Editing a nanobody against bacteriochlorophyll 4-vinyl reductase

The target was bacterial bacteriochlorophyll 4-vinyl reductase: MPATHHAVGGARIGPNSLIQTVGALEEQHGTQEAYRLLERIGHGALATQLPTTMVDEQEFIALMGGLRAELGLEGAAQVLARAGERTADYLLAHRIPAPARFILPRLPRRLALRIFLKAIAGHAWTFAGSGRFSFTVERHGATLRLADCPEARGINASEPVCSFYAACFQALLRPLIDPKLTVRERACAAQGAEVCSFEVLVGK

The starting nanobody, numbered sequentially rather than by an antibody scheme: QLQLVESGGGLVQAGGSMRLSCAASGSILFGYMGWHRQAPGKQRELVAAIEFLKITYDDSVKGRFTISRDNTKNTVYLQMNSLKVEDTAVYYCARDLFFGPPQLYWGQGTQVTVSS

Computed backbone of the complex, before any changes:
């Protein structure tokens, strides 16, 4: 009986989405102002108790929306990019096996990308929730795609908005593949694109 | 969403062999995939696990059970040889959540019954 896919509410994602966003907010605005901001946007509980289990993706979506309302798109992007970096640091320290961290940087870059991106695609629901992750490895990097991306959901903007995911992918891939690697969102659902697309380029 | 589909259980005589399979929805390369079992009235215990390059066996099954995986099919197998009545249990497949908290996600289990 597949009872474990009977979701009540929305899809579930890892708690680091919330934990690291609060941490980034504290880093950039100071602890007291971060907690006051969290209270103003209806997330004051995060100031006193951070989640330890999987959370509803709607909590992350609502938190990002509140940050955008309070800080504007650019201010929220700065917090969310740092949250993405902090999330990647956590994953590198606690979720990526030490042998993989040793082996991947020593492989040809396209092979390492294929191996790693295939592996994380199998866990994509834990960071994308109801969104869908795919990738294509190319001569000089890769294209990453998030359909129905939580960070772009329900907003319209003239520029790409998925700072959390772009920064997380970049910070995660650099130590594993190429320290000069860059990740930039080139097409975003908030701009009207069908999916959010992230260009990964390896260095020379 | 994450799905684990176990198969291969059933009734077998002592000394016999049986192979369990667990198909996962998505890559199993880096994460934990393991077999646990629960006998009536006892707590669930680890039988065998793979985590990336590391394989672990409970002492009670070493030399008799072999865990293996097929990364192209995202499937983990448990080959059980020289079965004993004491191996009778519900066998559960488990895996970790890569971006989630450090906890295991469980399948529904498959019954293995070893008769004398």
């Amino acid at each position: 009986m597949p009872a474990t896919h009977h979701a009540v509410g929305g899809a579930r994602i890892g708690p680091n989405s919330l934990i690291q966003t609060v941490g980034a907010l504290e880093e950039q605005h100071g602890t007291q102002e971060a907690y006051r901001l969290l209270e103003r946007i209806g997330h004051g509980a995060l100031a006193t108790q951070l989640p330890t289990t999987m959370v509803d993706e709607q909590e992350f979506i609502a938190l990002m929306g509140g940050l955008r309302a309070e800080l504007g798109l650019e201010g929220a992007a700065q917090v969310l990019a740092r949250a993405g970096e902090r999330t990647a640091d956590y994953l590198l320290a606690h979720r990526i096996p030490a042998p993989a961290r040793f082996i991947l940087p020593r492989l040809p870059r396209r092979l390492a990308l294929r191996i790693f991106l295939k592996a994380i695609a199998g866990h994509a629901w834990t960071f994308a929730g109801s969104g869908r992750f795919s990738f294509t490895v190319e001569r000089h990097g890769a294209t990453l795609r998030l359909a129905d991306c939580p960070e772009a959901r329900g907003i319209n903007a003239s520029e790409p908005v998925c700072s959390f995911y772009a920064a997380c992918f970049q910070a995660l891939l650099r130590p594993l593949i190429d320290p000069k690697l860059t990740v930039r969102e080139r097409a975003c659902a908030a701009q009207g694109a069908e999916v959010c697309s992230f260009e990964v380029l390896v260095g020379k | 969403q994450l799905q684990l589909v176990e198969s291969g259980g059933g009734l077998v005589q002592a000394g016999g062999s049986m192979r369990l399979s667990c198909a996962a929805s998505g890559s199993i390369l880096f994460g934990y995939m393991g077999w646990h079992r629960q006998a009536p009235g006892k707590q669930r215990e680890l039988v065998a696990a793979i985590e990336f390059l590391k394989i672990t066996y409970d002492d009670s099954v070493k030399g008799r059970f072999t865990i293996s995986r097929d990364n192209t099919k995202n499937t983990v197998y448990l080959q059980m040889n020289s079965l004993k009545v004491e191996d009778t249990a519900v066998y559960y497949c488990a895996r970790d959540l890569f971006f989630g908290p450090p906890q295991l996600y469980w399948g529904q289990g498959t019954q293995v019954t070893v008769s004398s």

Nothing was measured at the bench, so all structures and binding outcomes here are computed predictions.

The first variant modeled had histidine in place of the binder's Phe99 and arginine in place of Gly100, both in CDR3, and it appeared to impair binding. Phe99 had rested against target Leu91, Ile120, His123, Thr126 and Phe127, while the variant found no reliable pose. Either a more polar ring or added bulk at the glycine could have been responsible. The starting design stayed the running best.

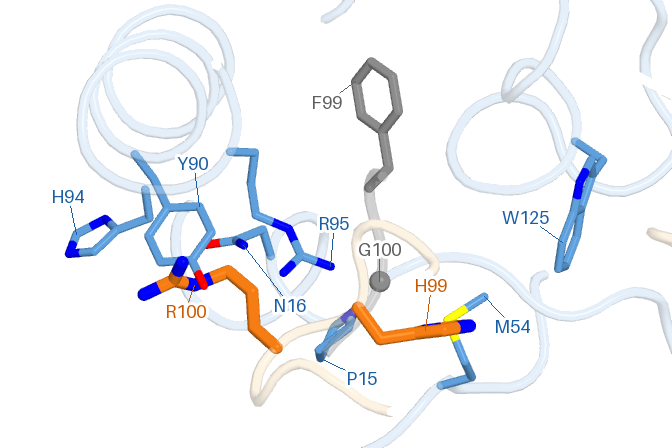
His99 and Arg100 overlaid on the earlier pose near target Pro15, Met54 and Arg95, with old side chains gray, new ones orange and target residues blue. Dashes in these pictures mark polar contacts in a single prediction; only those that persist from model to model count as bonds in the text.

Predicted binding by the variant with isoleucine in place of Phe99 and alanine in place of Pro101 resembled that of the running best. Ile99 still reached target Leu91, His123 and Phe127, and Ala101 kept proline's contacts with target Pro15, Thr53 and Met54. Smaller nonpolar residues seemed tolerable here, but neither was kept.

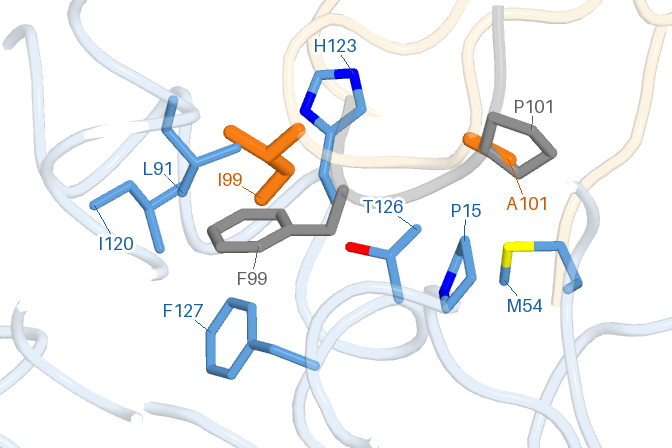
Ile99 and Ala101 with target Pro15, Met54, Leu91 and Phe127.

Predicted affinity with isoleucine in place of Gly26 in CDR1 and methionine in place of Phe52 in CDR2: reduced. Gly26 had only grazed target Gly122, whereas Phe52 had covered target Pro97, Pro99, Ala100 and Ile103. Aromatic rings stack well on prolines, so losing the ring was a plausible cause, though the variant gave no dependable pose to check. Both edits were dropped.

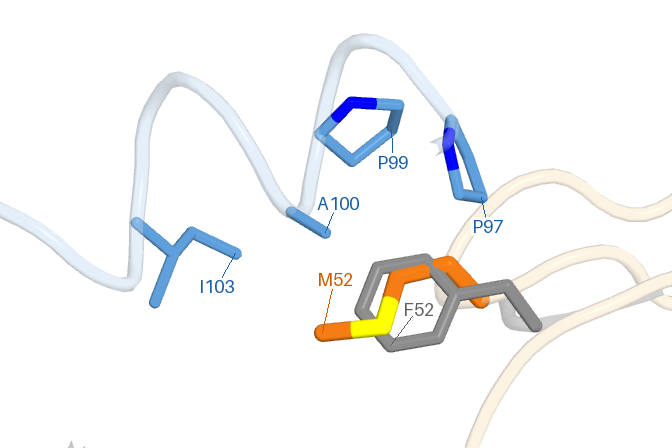
Met52 with target Pro97, Pro99, Ala100 and Ile103.

If I had to sum up the prediction for isoleucine in place of Phe99 plus leucine in place of Pro102 in a word, it'd be neutral. Ile99 retained most of the ring's partners, including target Leu91, Ile120 and Phe127. Leu102, like the proline, merely brushed target Arg95, so its extra carbon apparently had little to do. The running best stood.

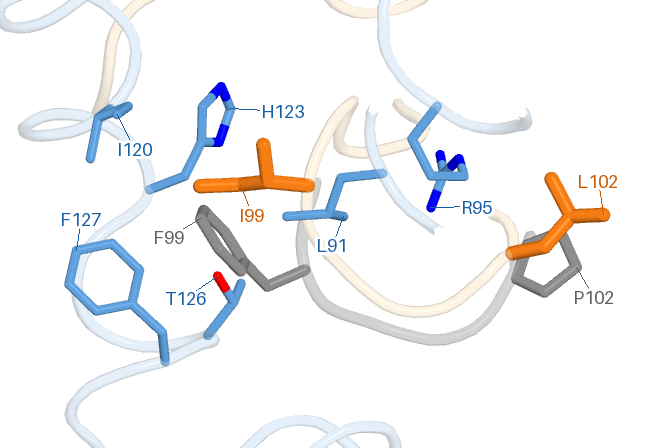
Ile99 and Leu102 with target Leu91, Arg95, Ile120 and Phe127.

With lysine in place of Leu29 in CDR1 and tryptophan in place of Phe98 in CDR3, the binder showed parity in computed affinity with the running best. Lys29 gave up a faint contact with target Ile115. Trp98 reached target Phe116 and Ala119 but lost Ile120 and the backbone hydrogen bond to target Arg95. Gains and losses may have canceled, and the pair was not carried forward.

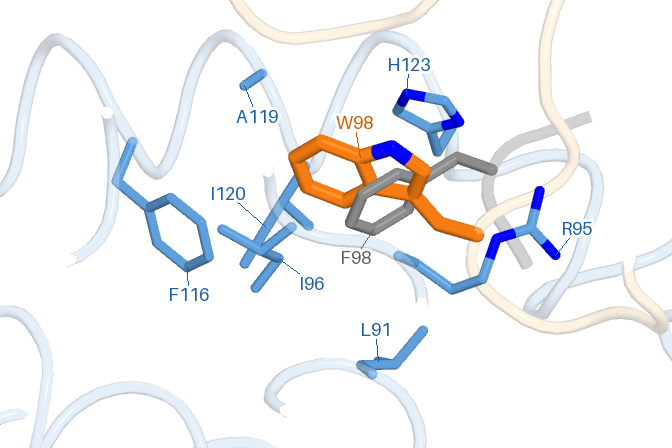
Trp98 with target Arg95, Ile96, Phe116, Ala119 and His123.

The short version for histidine in place of Pro101: worse predicted binding. Proline had sat against target Pro15, Thr53 and Met54, and the variant could not be placed with confidence. Since alanine had been tolerated in an earlier pair, histidine's size or polarity seemed a likelier problem than lost rigidity. Proline stayed.

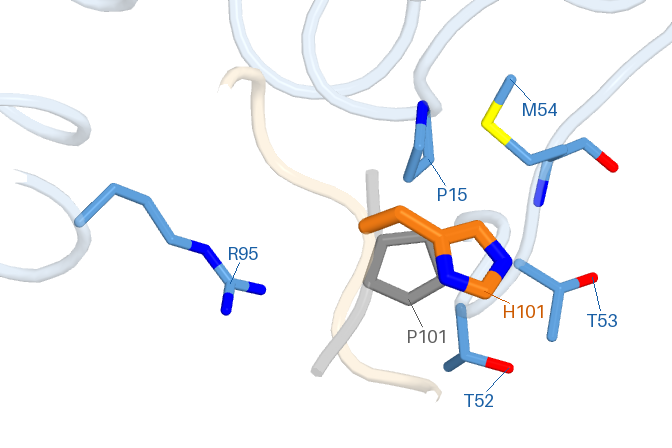
His101 with target Pro15, Thr53 and Met54.

What was modeled next was leucine in place of Phe30 in CDR1 with asparagine in place of the binder's Arg95 in CDR3, and it appeared to enhance binding. Leu30 held on to target Phe116 and Ala119 but released Pro97 and Ala100, and Asn95 lacked the arginine's hydrogen bond to target His123. Elsewhere, binder Gln1 met target Trp125 and binder Leu97 met target Thr126. These contacts did not clearly explain the gain, and neither edit could be credited alone. The variant became the running best.

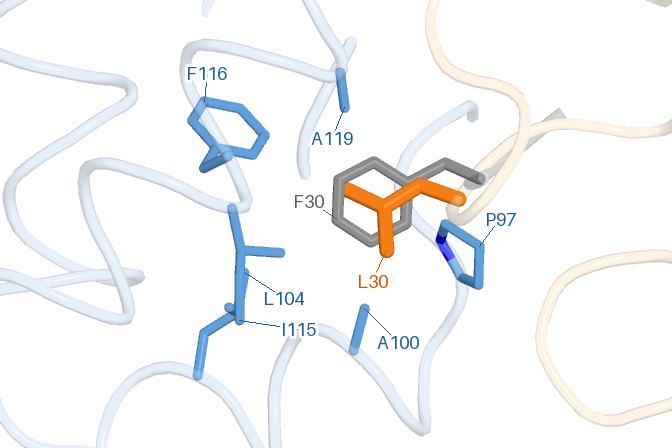
Leu30 with target Pro97, Ala100, Phe116 and Ala119.

Predicted binding by the variant with methionine in place of Phe99 and serine in place of Tyr105, both in CDR3, trailed far behind that of the running best. Phe99 had nestled among target Leu91, Ile120, His123, Phe127 and Leu172, while Tyr105 had only skimmed target Thr4. No trustworthy pose emerged. Flexible methionine may have filled the pocket poorly, but losing the tyrosine could also have mattered. Both edits were discarded.

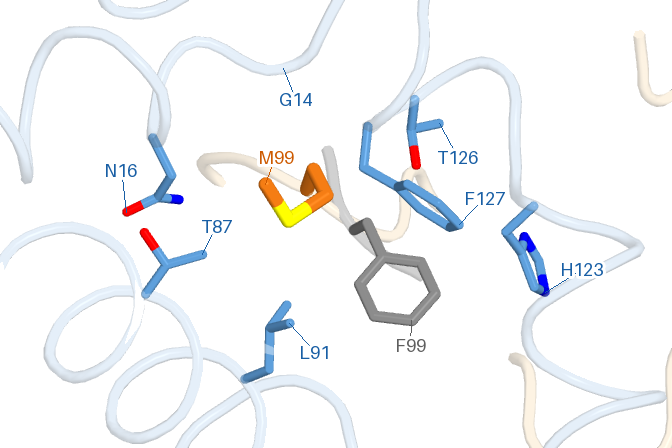
Met99 with target Leu91, His123, Thr126 and Phe127.

Predicted affinity with tryptophan in place of Phe98, this time alone: greatly improved. Trp98 kept the backbone hydrogen bond to target Arg95, and its indole NH, a donor that phenylalanine lacks, bonded to that residue's backbone. The larger ring left target His123, kept Ile96 and Phe116, and spread onto target Arg95, Pro97, Ala119 and Ile120. Broader packing with a polar anchor probably explained the gain. The earlier neutral result might have reflected the accompanying Lys29 or the absence of Leu30 and Asn95. This became the running best.

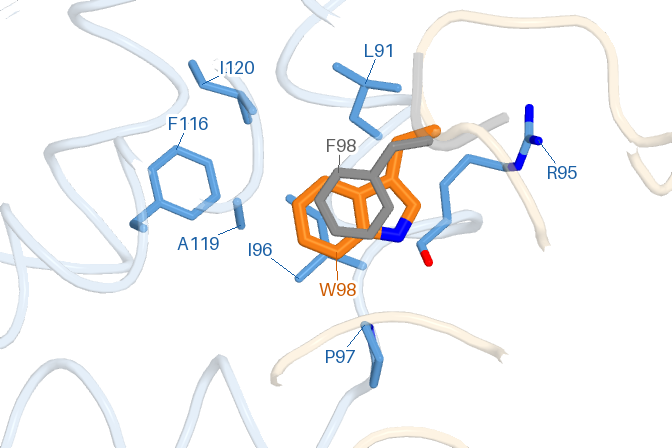
Trp98 with target Arg95, Ile96, Pro97, Phe116 and Ile120.

Summed up briefly, the prediction for serine in place of Gln103 and leucine in place of Tyr105 was far worse. In the running best, Tyr105 now lay against target Trp125, a contact leucine did not sustain. Binder position 103 was marginal to the interface either way, so I suspected the lost aromatic pairing, though it was not isolated. Neither edit was kept.

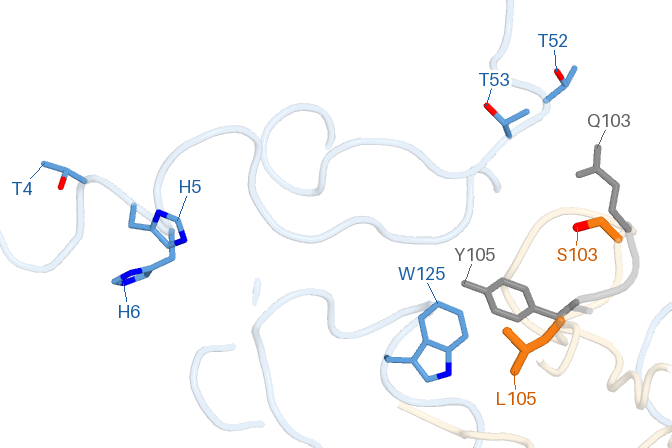
Ser103 and Leu105 with target Thr52, Thr53 and Trp125.

With glutamate in place of Pro101, the binder showed a large loss in predicted affinity relative to the running best. Glu101 gained a hydrogen bond to the backbone of target Met54, but no longer packed against that residue or target Pro15. The bond apparently could not pay for putting a charge on a largely nonpolar patch, and the edit was rejected.

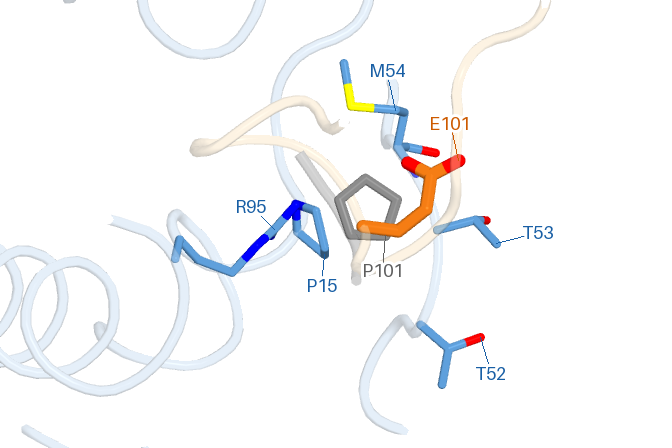
Glu101 with target Pro15, Thr53, Met54 and Arg95.

The short version for isoleucine in place of Glu51 in CDR2 and asparagine in place of Phe99: much worse predicted binding. Ile51 loosened a contact with target Pro97. Asn99 hydrogen-bonded to target Asn16 and the backbone of Thr126, but abandoned target Leu91, Ile120 and Phe127. Polar bonds again seemed a poor trade for hydrophobic burial, although Ile51 may have contributed. The running best was unchanged.

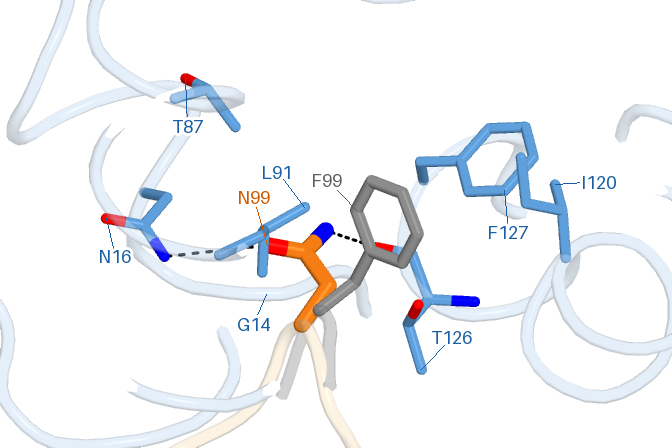
Asn99 with target Asn16, Leu91, Thr126 and Phe127.

Modeling leucine in place of Gln103 with asparagine in place of Tyr105 suggested impaired binding. Leu103 made no lasting contact, and binder Leu97 slipped off target His123. Asn105 still touched target Trp125, perhaps limiting the damage, but a small amide offers less surface than a ring. The pair was set aside.

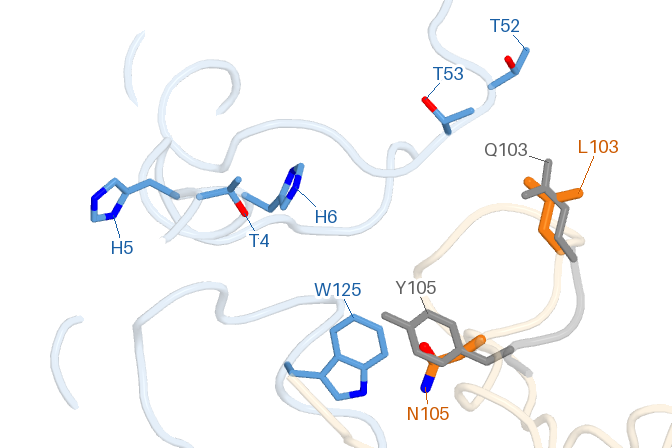
Leu103 and Asn105 with target Thr52, Thr53 and Trp125.

Computed binding by the variant with leucine in place of Pro102 and arginine in place of Tyr105 fell far short of the running best. Arg105 lost hold of target Trp125, and binder Leu97 again left target His123. New contacts, including Leu102 against target Arg95, did not compensate. Leu102 had appeared in a neutral variant before, which pointed toward the missing tyrosine. Neither edit was retained.

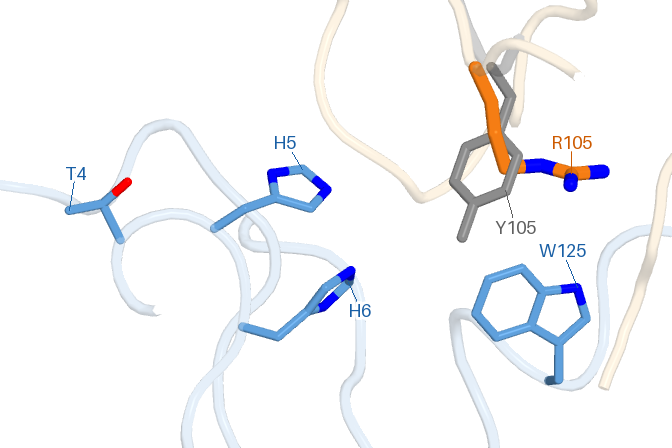
Arg105 with target Thr4, His5, His6 and Trp125.

Expected affinity with phenylalanine in place of Trp98 and leucine in place of Pro101: sharply reduced. Phe98 lacked the indole hydrogen bond and the packing against target Pro97, Phe116, Ala119 and Ile120. Leu101 touched target Pro15 and Thr52 but lost Thr53, Met54 and a backbone hydrogen bond to target Arg95. Undoing the tryptophan could have explained much of the drop, leaving leucine's share uncertain. Both edits were dropped.

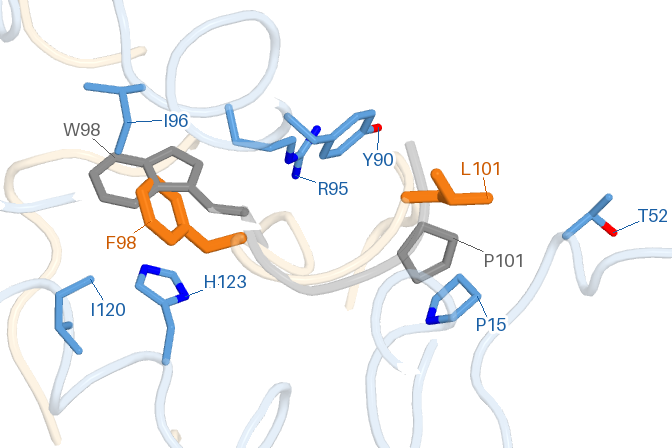
Phe98 and Leu101 with target Pro15, Thr52, Arg95 and Ile96.

In two words, the prediction for glutamine in place of Phe52 and arginine in place of Leu53, both in CDR2, was much worse. Phe52 had covered target Pro97, Pro99, Ala100 and Ile103, and Leu53 had just reached that same isoleucine. The variant had no convincing pose, plausibly because polar and charged side chains suited this greasy surface poorly. It was not kept.

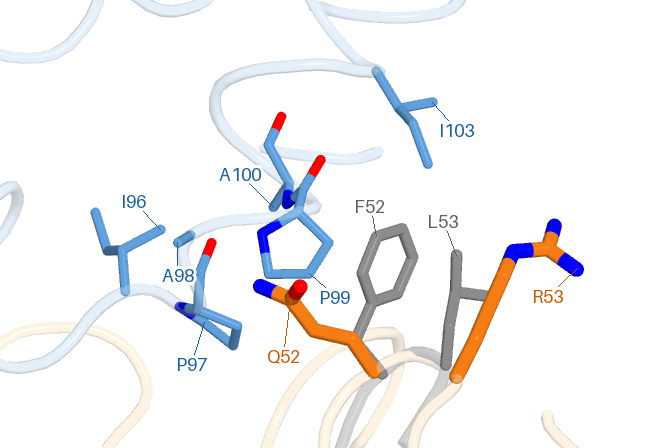
Gln52 and Arg53 overlaid on the earlier pose near target Pro97, Pro99, Ala100 and Ile103.

The best design overall carried Leu30, Asn95 and Trp98, and was predicted to bind far better than the start, with a confidently modeled interface: QLQLVESGGGLVQAGGSMRLSCAASGSILLGYMGWHRQAPGKQRELVAAIEFLKITYDDSVKGRFTISRDNTKNTVYLQMNSLKVEDTAVYYCANDLWFGPPQLYWGQGTQVTVSS

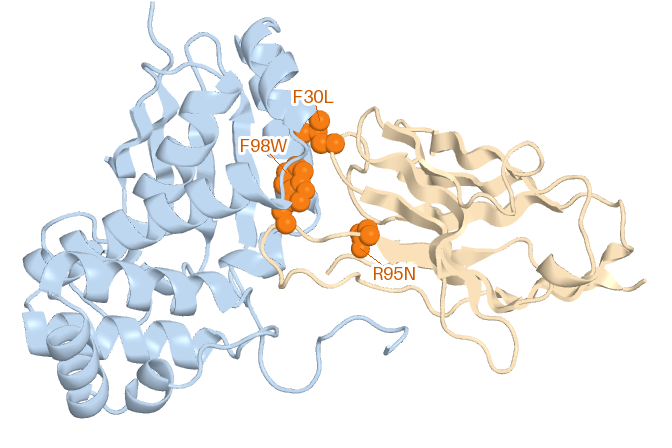
The whole final complex, with the target pale blue, the binder pale orange and side chains that differ from the start as orange spheres.

The predictions favored a hydrophobic CDR3 fastened around target Arg95, through a salt bridge from binder Asp96 and backbone hydrogen bonds from Leu97, Trp98, Gly100 and Pro101. Tryptophan at binder position 98 gave the clearest gain, in a design that already had Leu30 and Asn95, which were only tested together. Position 99 suited phenylalanine against target Leu91, Ile120 and Phe127, and position 101 suited compact proline against target Pro15 and Met54. Isoleucine and alanine, respectively, were tolerated there in the starting design.

Around that core, the predictions favored aromatic rings at binder Phe52, on the target's proline-rich patch, and binder Tyr105, beside target Trp125, though that evidence came from paired edits. They argued against polar or charged residues at binder positions 52, 99 and 101, and against giving up nonpolar packing for a new hydrogen bond.